User: How does a nanobody grip a mostly helical surface where aromatic and aliphatic side chains lie between charged ones? The target is a DUF721 domain-containing protein from Actinomycetota.

Target: MTPWQPDPPPDPGPRRLDESLDRLARGIGGPSATALGGVFTRWAEVVGEQVAAHATPLSLASGKLVVSVDHPTWATELRYLQSVVLGRLDEAVGQGVVRSLEVRVRPR

Starting nanobody: QVQLQESGGGLVQAGSSLRLACAATGSVSSIRSTGWYRQAPGKQRGMVAIIYRFGLTDYADSVKGRFTISRDNAKNTVYLQMNSLKPEDTATYYCHATAPKDPDNPEDQPKYWGQGTQVTVSS

Co-folded model of the target and the binder:
Amino acid sequence: MTPWQPDPPPDPGPRRLDESLDRLARGIGGPSATALGGVFTRWAEVVGEQVAAHATPLSLASGKLVVSVDHPTWATELRYLQSVVLGRLDEAVGQGVVRSLEVRVRPR
Amino acid sequence: QVQLQESGGGLVQAGSSLRLACAATGSVSSIRSTGWYRQAPGKQRGMVAIIYRFGLTDYADSVKGRFTISRDNAKNTVYLQMNSLKPEDTATYYCHATAPKDPDNPEDQPKYWGQGTQVTVSS
Repeated sequence: MTPWQPDPPPDPGPRRLDESLDRLARGIGGPSATALGGVFTRWAEVVGEQVAAHATPLSLASGKLVVSVDHPTWATELRYLQSVVLGRLDEAVGQGVVRSLEVRVRPR
Repeated sequence: QVQLQESGGGLVQAGSSLRLACAATGSVSSIRSTGWYRQAPGKQRGMVAIIYRFGLTDYADSVKGRFTISRDNAKNTVYLQMNSLKPEDTATYYCHATAPKDPDNPEDQPKYWGQGTQVTVSS
């Protein structure tokens, strides 16, 4: 008689996008994915905790970092901070890897 | 209009600490950054530390680890804590603020300066 085994508990699912992107970046290991992983990991250090709560890096290609914000006020703040943020990104992921920011407003 | 009033400068021995304060009055809700610049005789005025509206800070390399900028929003006052002072830190220290009027044009923003406060560090 085969002993009964309970089903494993349900997987809660990947509800956090930042965790999924982080796992993907580690698995790929390419230069752009590595750079985006570094940006994501150090994002609050780069933009500050309050801005990081409202702004999320989405992609990095051809030196352009695309960032999503949840309100136009934060797009304005990132424009104001742009030179400081780019300088900190040079330290975080390498000189000249990020050369510009593109900010997109995501409706809530 | 923003007005800035510095205080806390003085003459101290090397290794000592000082705390500068910059009190802001007027249209303080429009301020986007407040900071400190310094100028020694025969040198250009240079950035020391800046604090931005939402808490990000920036420091000159020569002061990192020794100076700390902070803000008390209730008093509209920005502080510069200067530790481990060196004779090379001797300068007039100026409070500086920016207050953009148009959020879509951050390069076109009024700038405000305090009168300056002298910090002299003797060896």

Advisor: It has to cover the greasy groups while giving nearby polar ones partners. Every structure and binding outcome here comes from prediction, and none from measurement. Numbering is sequential along each chain, not by an antibody scheme.

At the start, the binder's R32 in CDR1 forms a salt bridge with the target's E77. In CDR2, Y52, F54 and L56 cover a patch including target V47, W74, L81 and V84, while the backbone of T57 hydrogen-bonds to target R88. CDR3 prolines rest against target T76, R79 and Y80. Each trial is compared with the best design so far, the template.

User: What does L56Y do in CDR2?

Advisor: Predicted affinity falls sharply. Leucine sits against the target's V47 and R88, whereas the tyrosine variant has no reliable docking. The larger ring may not fit there.

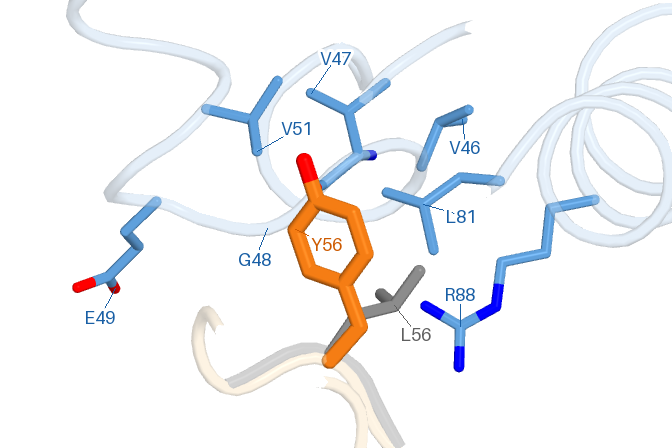
L56Y laid onto the earlier pose near V47, L81 and R88, with the old side chain gray, the new one orange and target residues blue. Throughout, dashed lines are the polar contacts of just the one model drawn; the discussion ignores those that don't recur across predictions.

User: And R32Q+T98E, in CDR1 and CDR3?

Advisor: The pair scores far above the start and becomes the template. Q32 trades the salt bridge to target E77 for a hydrogen bond and stays against target Y80. T98 had no lasting contact, but E98 hydrogen-bonds to Y80, plausibly through the tyrosine hydroxyl. As the binder shifts, its D58 meets target V84, its K64 pairs with target E91, and its P100 leaves Y80. Neither mutation can be credited alone.

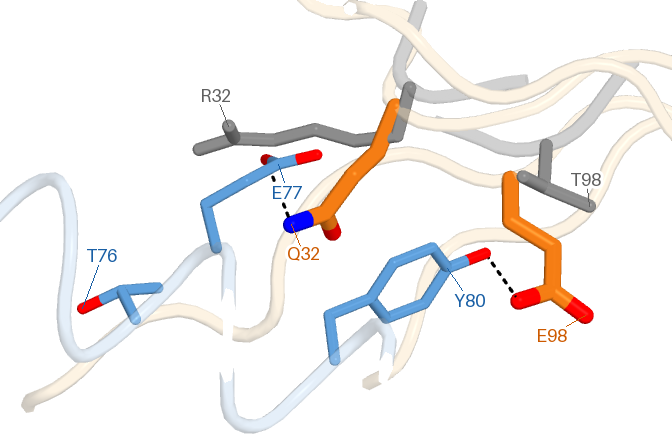
R32Q+T98E beside target T76, E77 and Y80.

User: How about S33I+F54Y?

Advisor: This is predicted to be very harmful, and no dependable complex emerges. In the template, S33 in CDR1 hydrogen-bonds to target Y80, while F54 lies against target Q50, W74 and E77. Isoleucine removes a hydroxyl at one site and tyrosine adds one at the other, so either could be responsible.

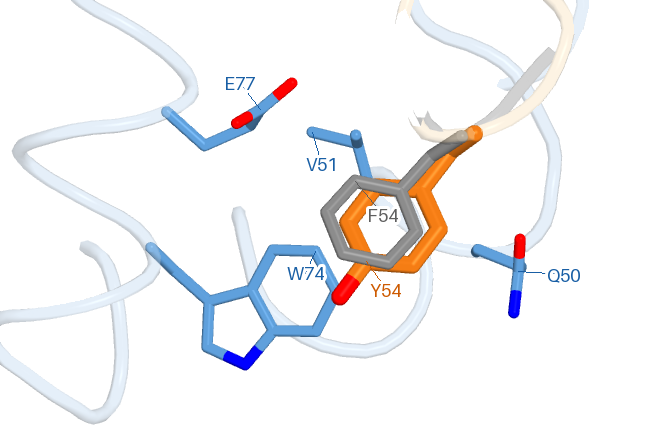
F54Y laid onto the earlier pose near target Q50, W74 and E77.

User: What happens with P106V in CDR3?

Advisor: It is predicted to be harmless, with no real gain, so the template stays. P106 has no stable contact in the template, and valine only grazes target Y80. In a shifted pose, binder F54 gains target T73 and binder P103 gains target T76, while D58 loses V84. These changes may cancel out.

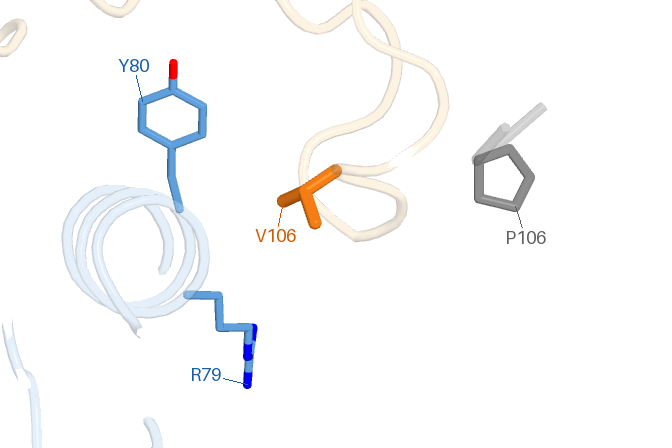
P106V near target R79 and Y80, with the old binder laid onto the new pose.

User: Next, S33G+D58E?

Advisor: That variant scores below the template. Glycine gives up the hydrogen bond to target Y80 and hardly reaches the ring. In CDR2, D58 lay against target V84, and the longer E58 forms a salt bridge with target R88, while binder L56 loses target L81. The new ion pair apparently does not repay those losses.

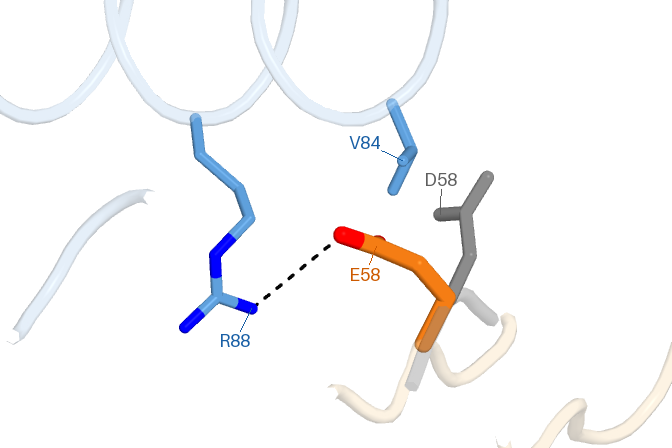
D58E beside target V84 and R88.

User: What about S33G+F54N?

Advisor: Predicted affinity drops steeply, and the binder's placement becomes uncertain. Besides losing the serine's bond to target Y80, it puts a small polar amide where a phenyl ring met target W74. Since the previous G33 variant still docks, F54N probably adds to the damage.

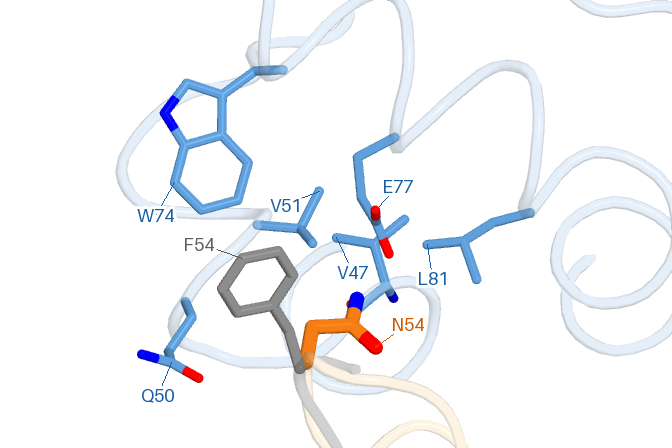
F54N laid onto the earlier pose near target Q50, W74, E77 and L81.

User: And Q32Y+S33V+Q109H?

Advisor: Together they score far below the template, with no trustworthy pose. The mutations replace Q32, which bonds to target E77, S33, which bonds to target Y80, and Q109 in CDR3, which only brushes Y80. Crowding or lost hydrogen bonds could explain it, but no single cause can be separated.

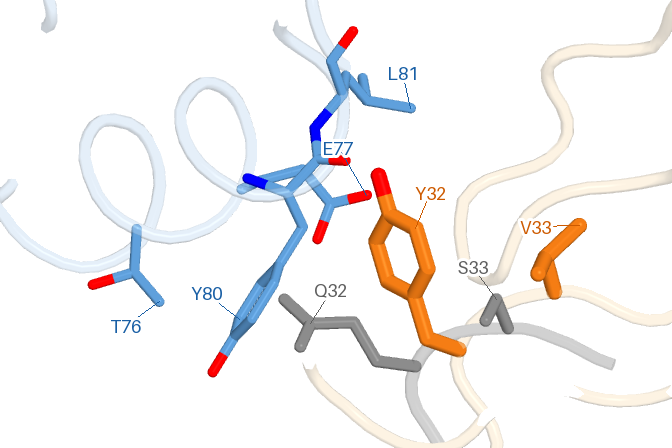
Q32Y+S33V near target T76, E77, Y80 and L81.

User: How does Q32F+Y52F+E98M fare?

Advisor: The combination is predicted to be strongly harmful and yields no credible docking. It removes the groups that hydrogen-bond to target E77 and Y80, along with the hydroxyl of binder Y52, a residue nestled against target Y80, L81 and V84. Nonpolar surface alone seems a poor substitute.

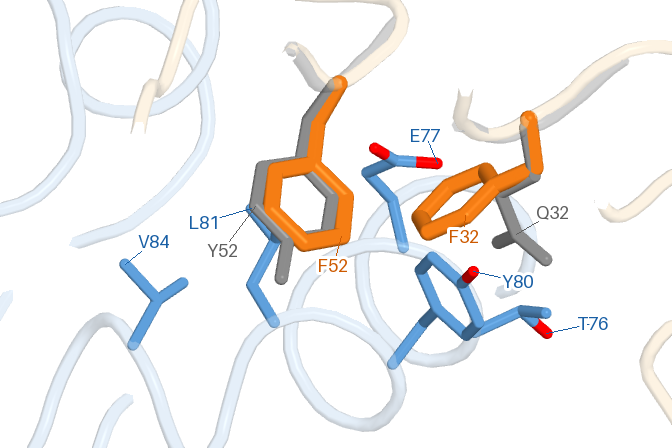
Y52F+Q32F laid onto the earlier pose near target E77, Y80, L81 and V84.

User: What of P106V+Q109R+P110I, all in CDR3?

Advisor: Predicted affinity rises, making this the template. V106 now meets target T76, and R109 lies against target Y80, which glutamine only skimmed. Arginine's long chain and flat, charged end suit an aromatic neighbour. Position 110 has no persistent contact before or after. P106V alone changes little, so the gain probably needs at least one of the other mutations.

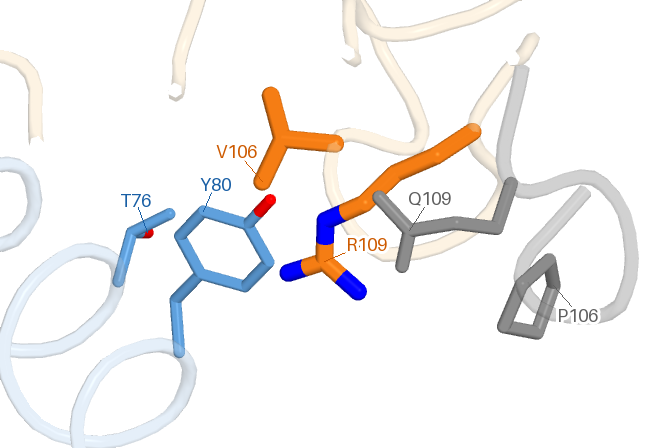
Q109R+P106V beside target T76 and Y80.

User: What does R53L do in CDR2?

Advisor: It scores far below the template and has no convincing pose. R53 makes only glancing contact with target E77, so the contacts do not explain so large a loss. Its charge might complement that glutamate, or it might support the loop.

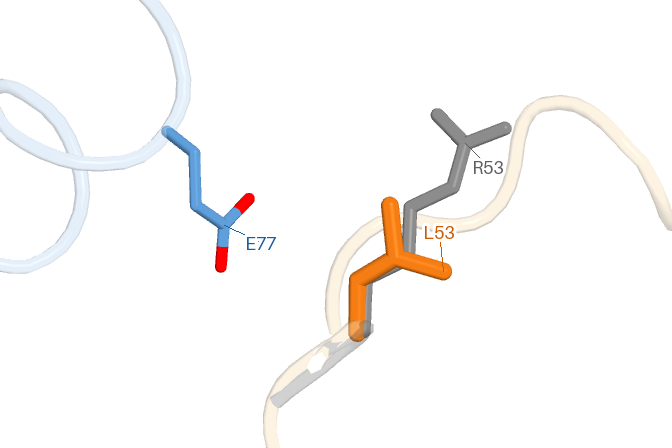
R53L near target E77.

User: And E98L?

Advisor: Predicted affinity falls a long way. Leucine still touches target Y80 but cannot hydrogen-bond to it as glutamate does. The binder shifts, and its V106 loses target T76. Because this mutation stands alone, it suggests that position 98 needs a hydrogen-bond acceptor more than nonpolar bulk.

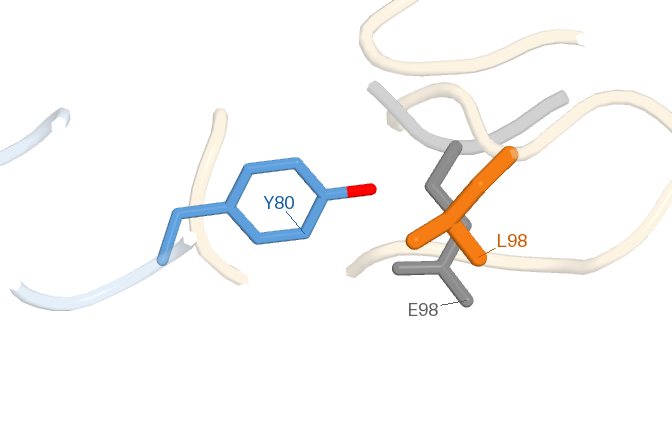
E98L beside target Y80.

User: How about L56E+E98D+R109F?

Advisor: The set is predicted to be severely harmful, leaving the pose unresolved. A charge replaces the leucine lying against target V47, L81 and R88. Around target Y80, the binder's acid is shortened and its arginine becomes a ring. Any of these could contribute.

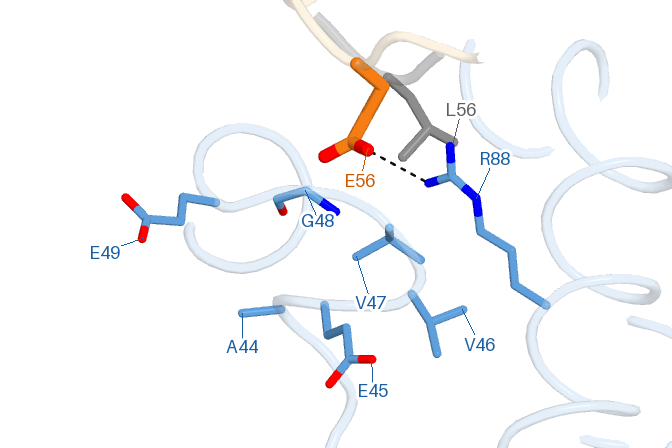
L56E near target V46, V47, E49 and R88.

User: What happens with Q32M+F54G+E98D?

Advisor: This one scores below the template. Q32 by now touches only target Y80, and methionine adds T76 and E77. D98 keeps the hydrogen bond to Y80. G54 makes a backbone hydrogen bond to E77 but abandons the ring's contacts with target Q50, T73 and W74. In the shifted pose, binder V106 gains target R79 and Y80, while L56 loses L81 and D58 loses V84. Thinner CDR2 packing is a plausible cause, though it is not isolated.

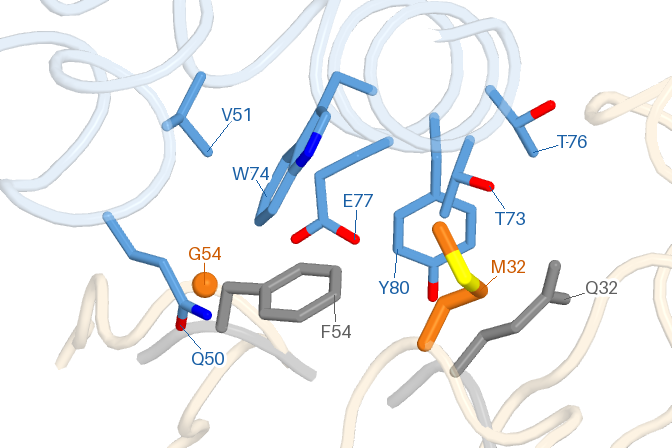
F54G+Q32M near target Q50, T73, W74, T76, E77 and Y80.

User: And P100L in CDR3?

Advisor: It is predicted to be helpful and is carried forward. Proline has no regular contact in the template, whereas leucine reaches target Y80. The pose adjusts: the backbone of binder P103 hydrogen-bonds to target T76, V106 moves from T76 to R79 and Y80, and D58 leaves V84. The gain may come from covering more of the tyrosine, from freeing the loop, or both.

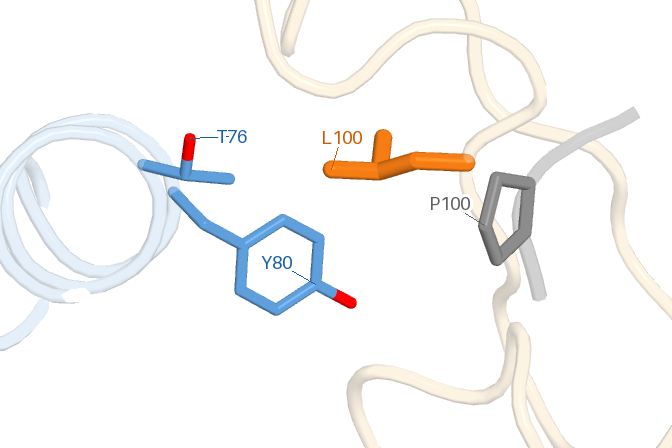
P100L beside target T76 and Y80.

User: What about P103I, in the same loop?

Advisor: Predicted affinity holds roughly level, and the template keeps its proline. Isoleucine preserves the backbone hydrogen bond to target T76, which may be why the side chain matters little. Binder E98 loses some packing against target Y80 without evident cost.

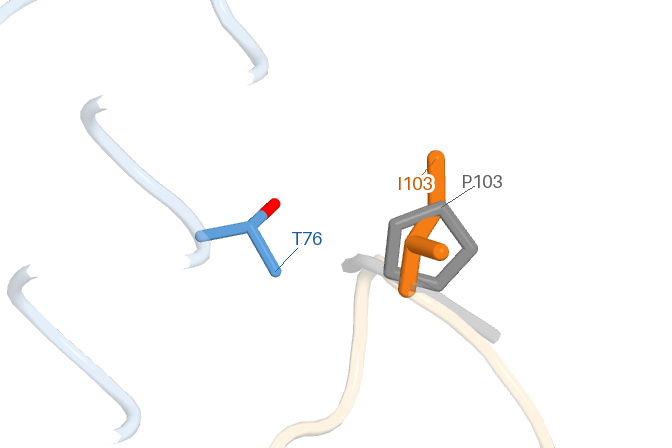
P103I beside target T76.

User: What does L56E do by itself?

Advisor: It scores far below the template, and the docking is unreliable. Glutamate might have paired with target R88, but it also brings charge to the nonpolar V47 and L81 that leucine covers. With tyrosine faring badly too, the site appears to prefer a compact aliphatic group.

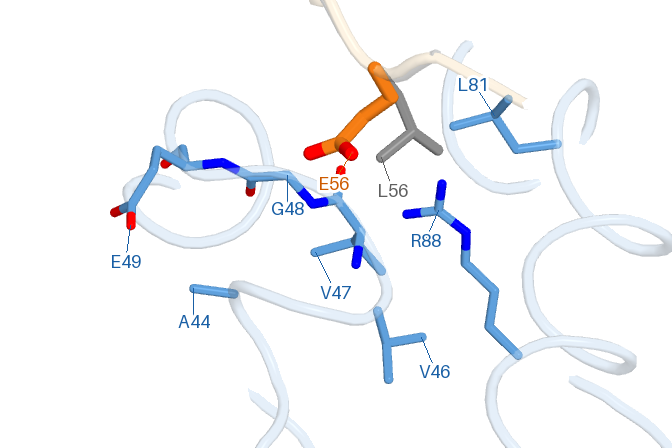
L56E laid onto the earlier pose near target V47, E49, L81 and R88.

User: Which design comes out best overall?

Advisor: The one carrying R32Q+T98E+P100L+P106V+Q109R+P110I. It scores far above the start, and its interface is predicted with confidence.

Final nanobody: QVQLQESGGGLVQAGSSLRLACAATGSVSSIQSTGWYRQAPGKQRGMVAIIYRFGLTDYADSVKGRFTISRDNAKNTVYLQMNSLKPEDTATYYCHAEALKDPDNVEDRIKYWGQGTQVTVSS

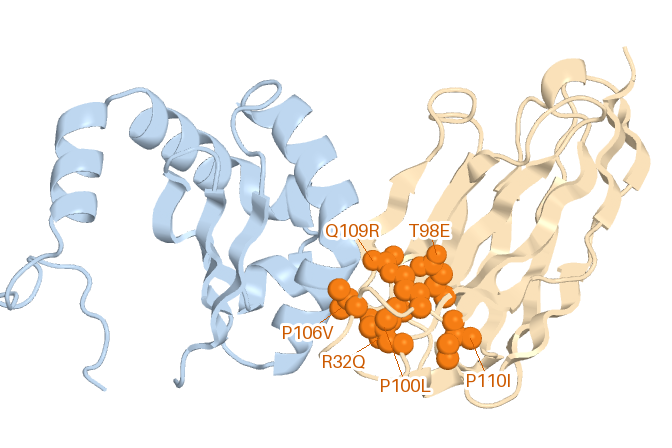
The final complex, with the target pale blue, the binder pale orange and side chains that differ from the start as orange spheres.

User: So what does this target want from a binder?

Advisor: The predictions favor surrounding target Y80 with both polar and nonpolar groups. Binder S33 and E98 hydrogen-bond to it, R109 bonds to its backbone, and Q32, Y52, L100 and V106 help enclose it. The case for an acid at 98 and leucine at 100 rests on single mutations, while serine at 33 is supported only by combinations.

They also favor keeping CDR2 intact: Y52 against target L81 and V84, F54 against W74 and its neighbours, the compact L56 against V47, L81 and R88, and arginine at 53. The binder's backbone adds hydrogen bonds from 57 to target R88 and from 103 to target T76, and positions 103 and 106 tolerate aliphatic replacements for proline.

They disfavor an acid or a bulky ring at 56, leucine at 53 or 98 and, less certainly, replacing S33 or F54.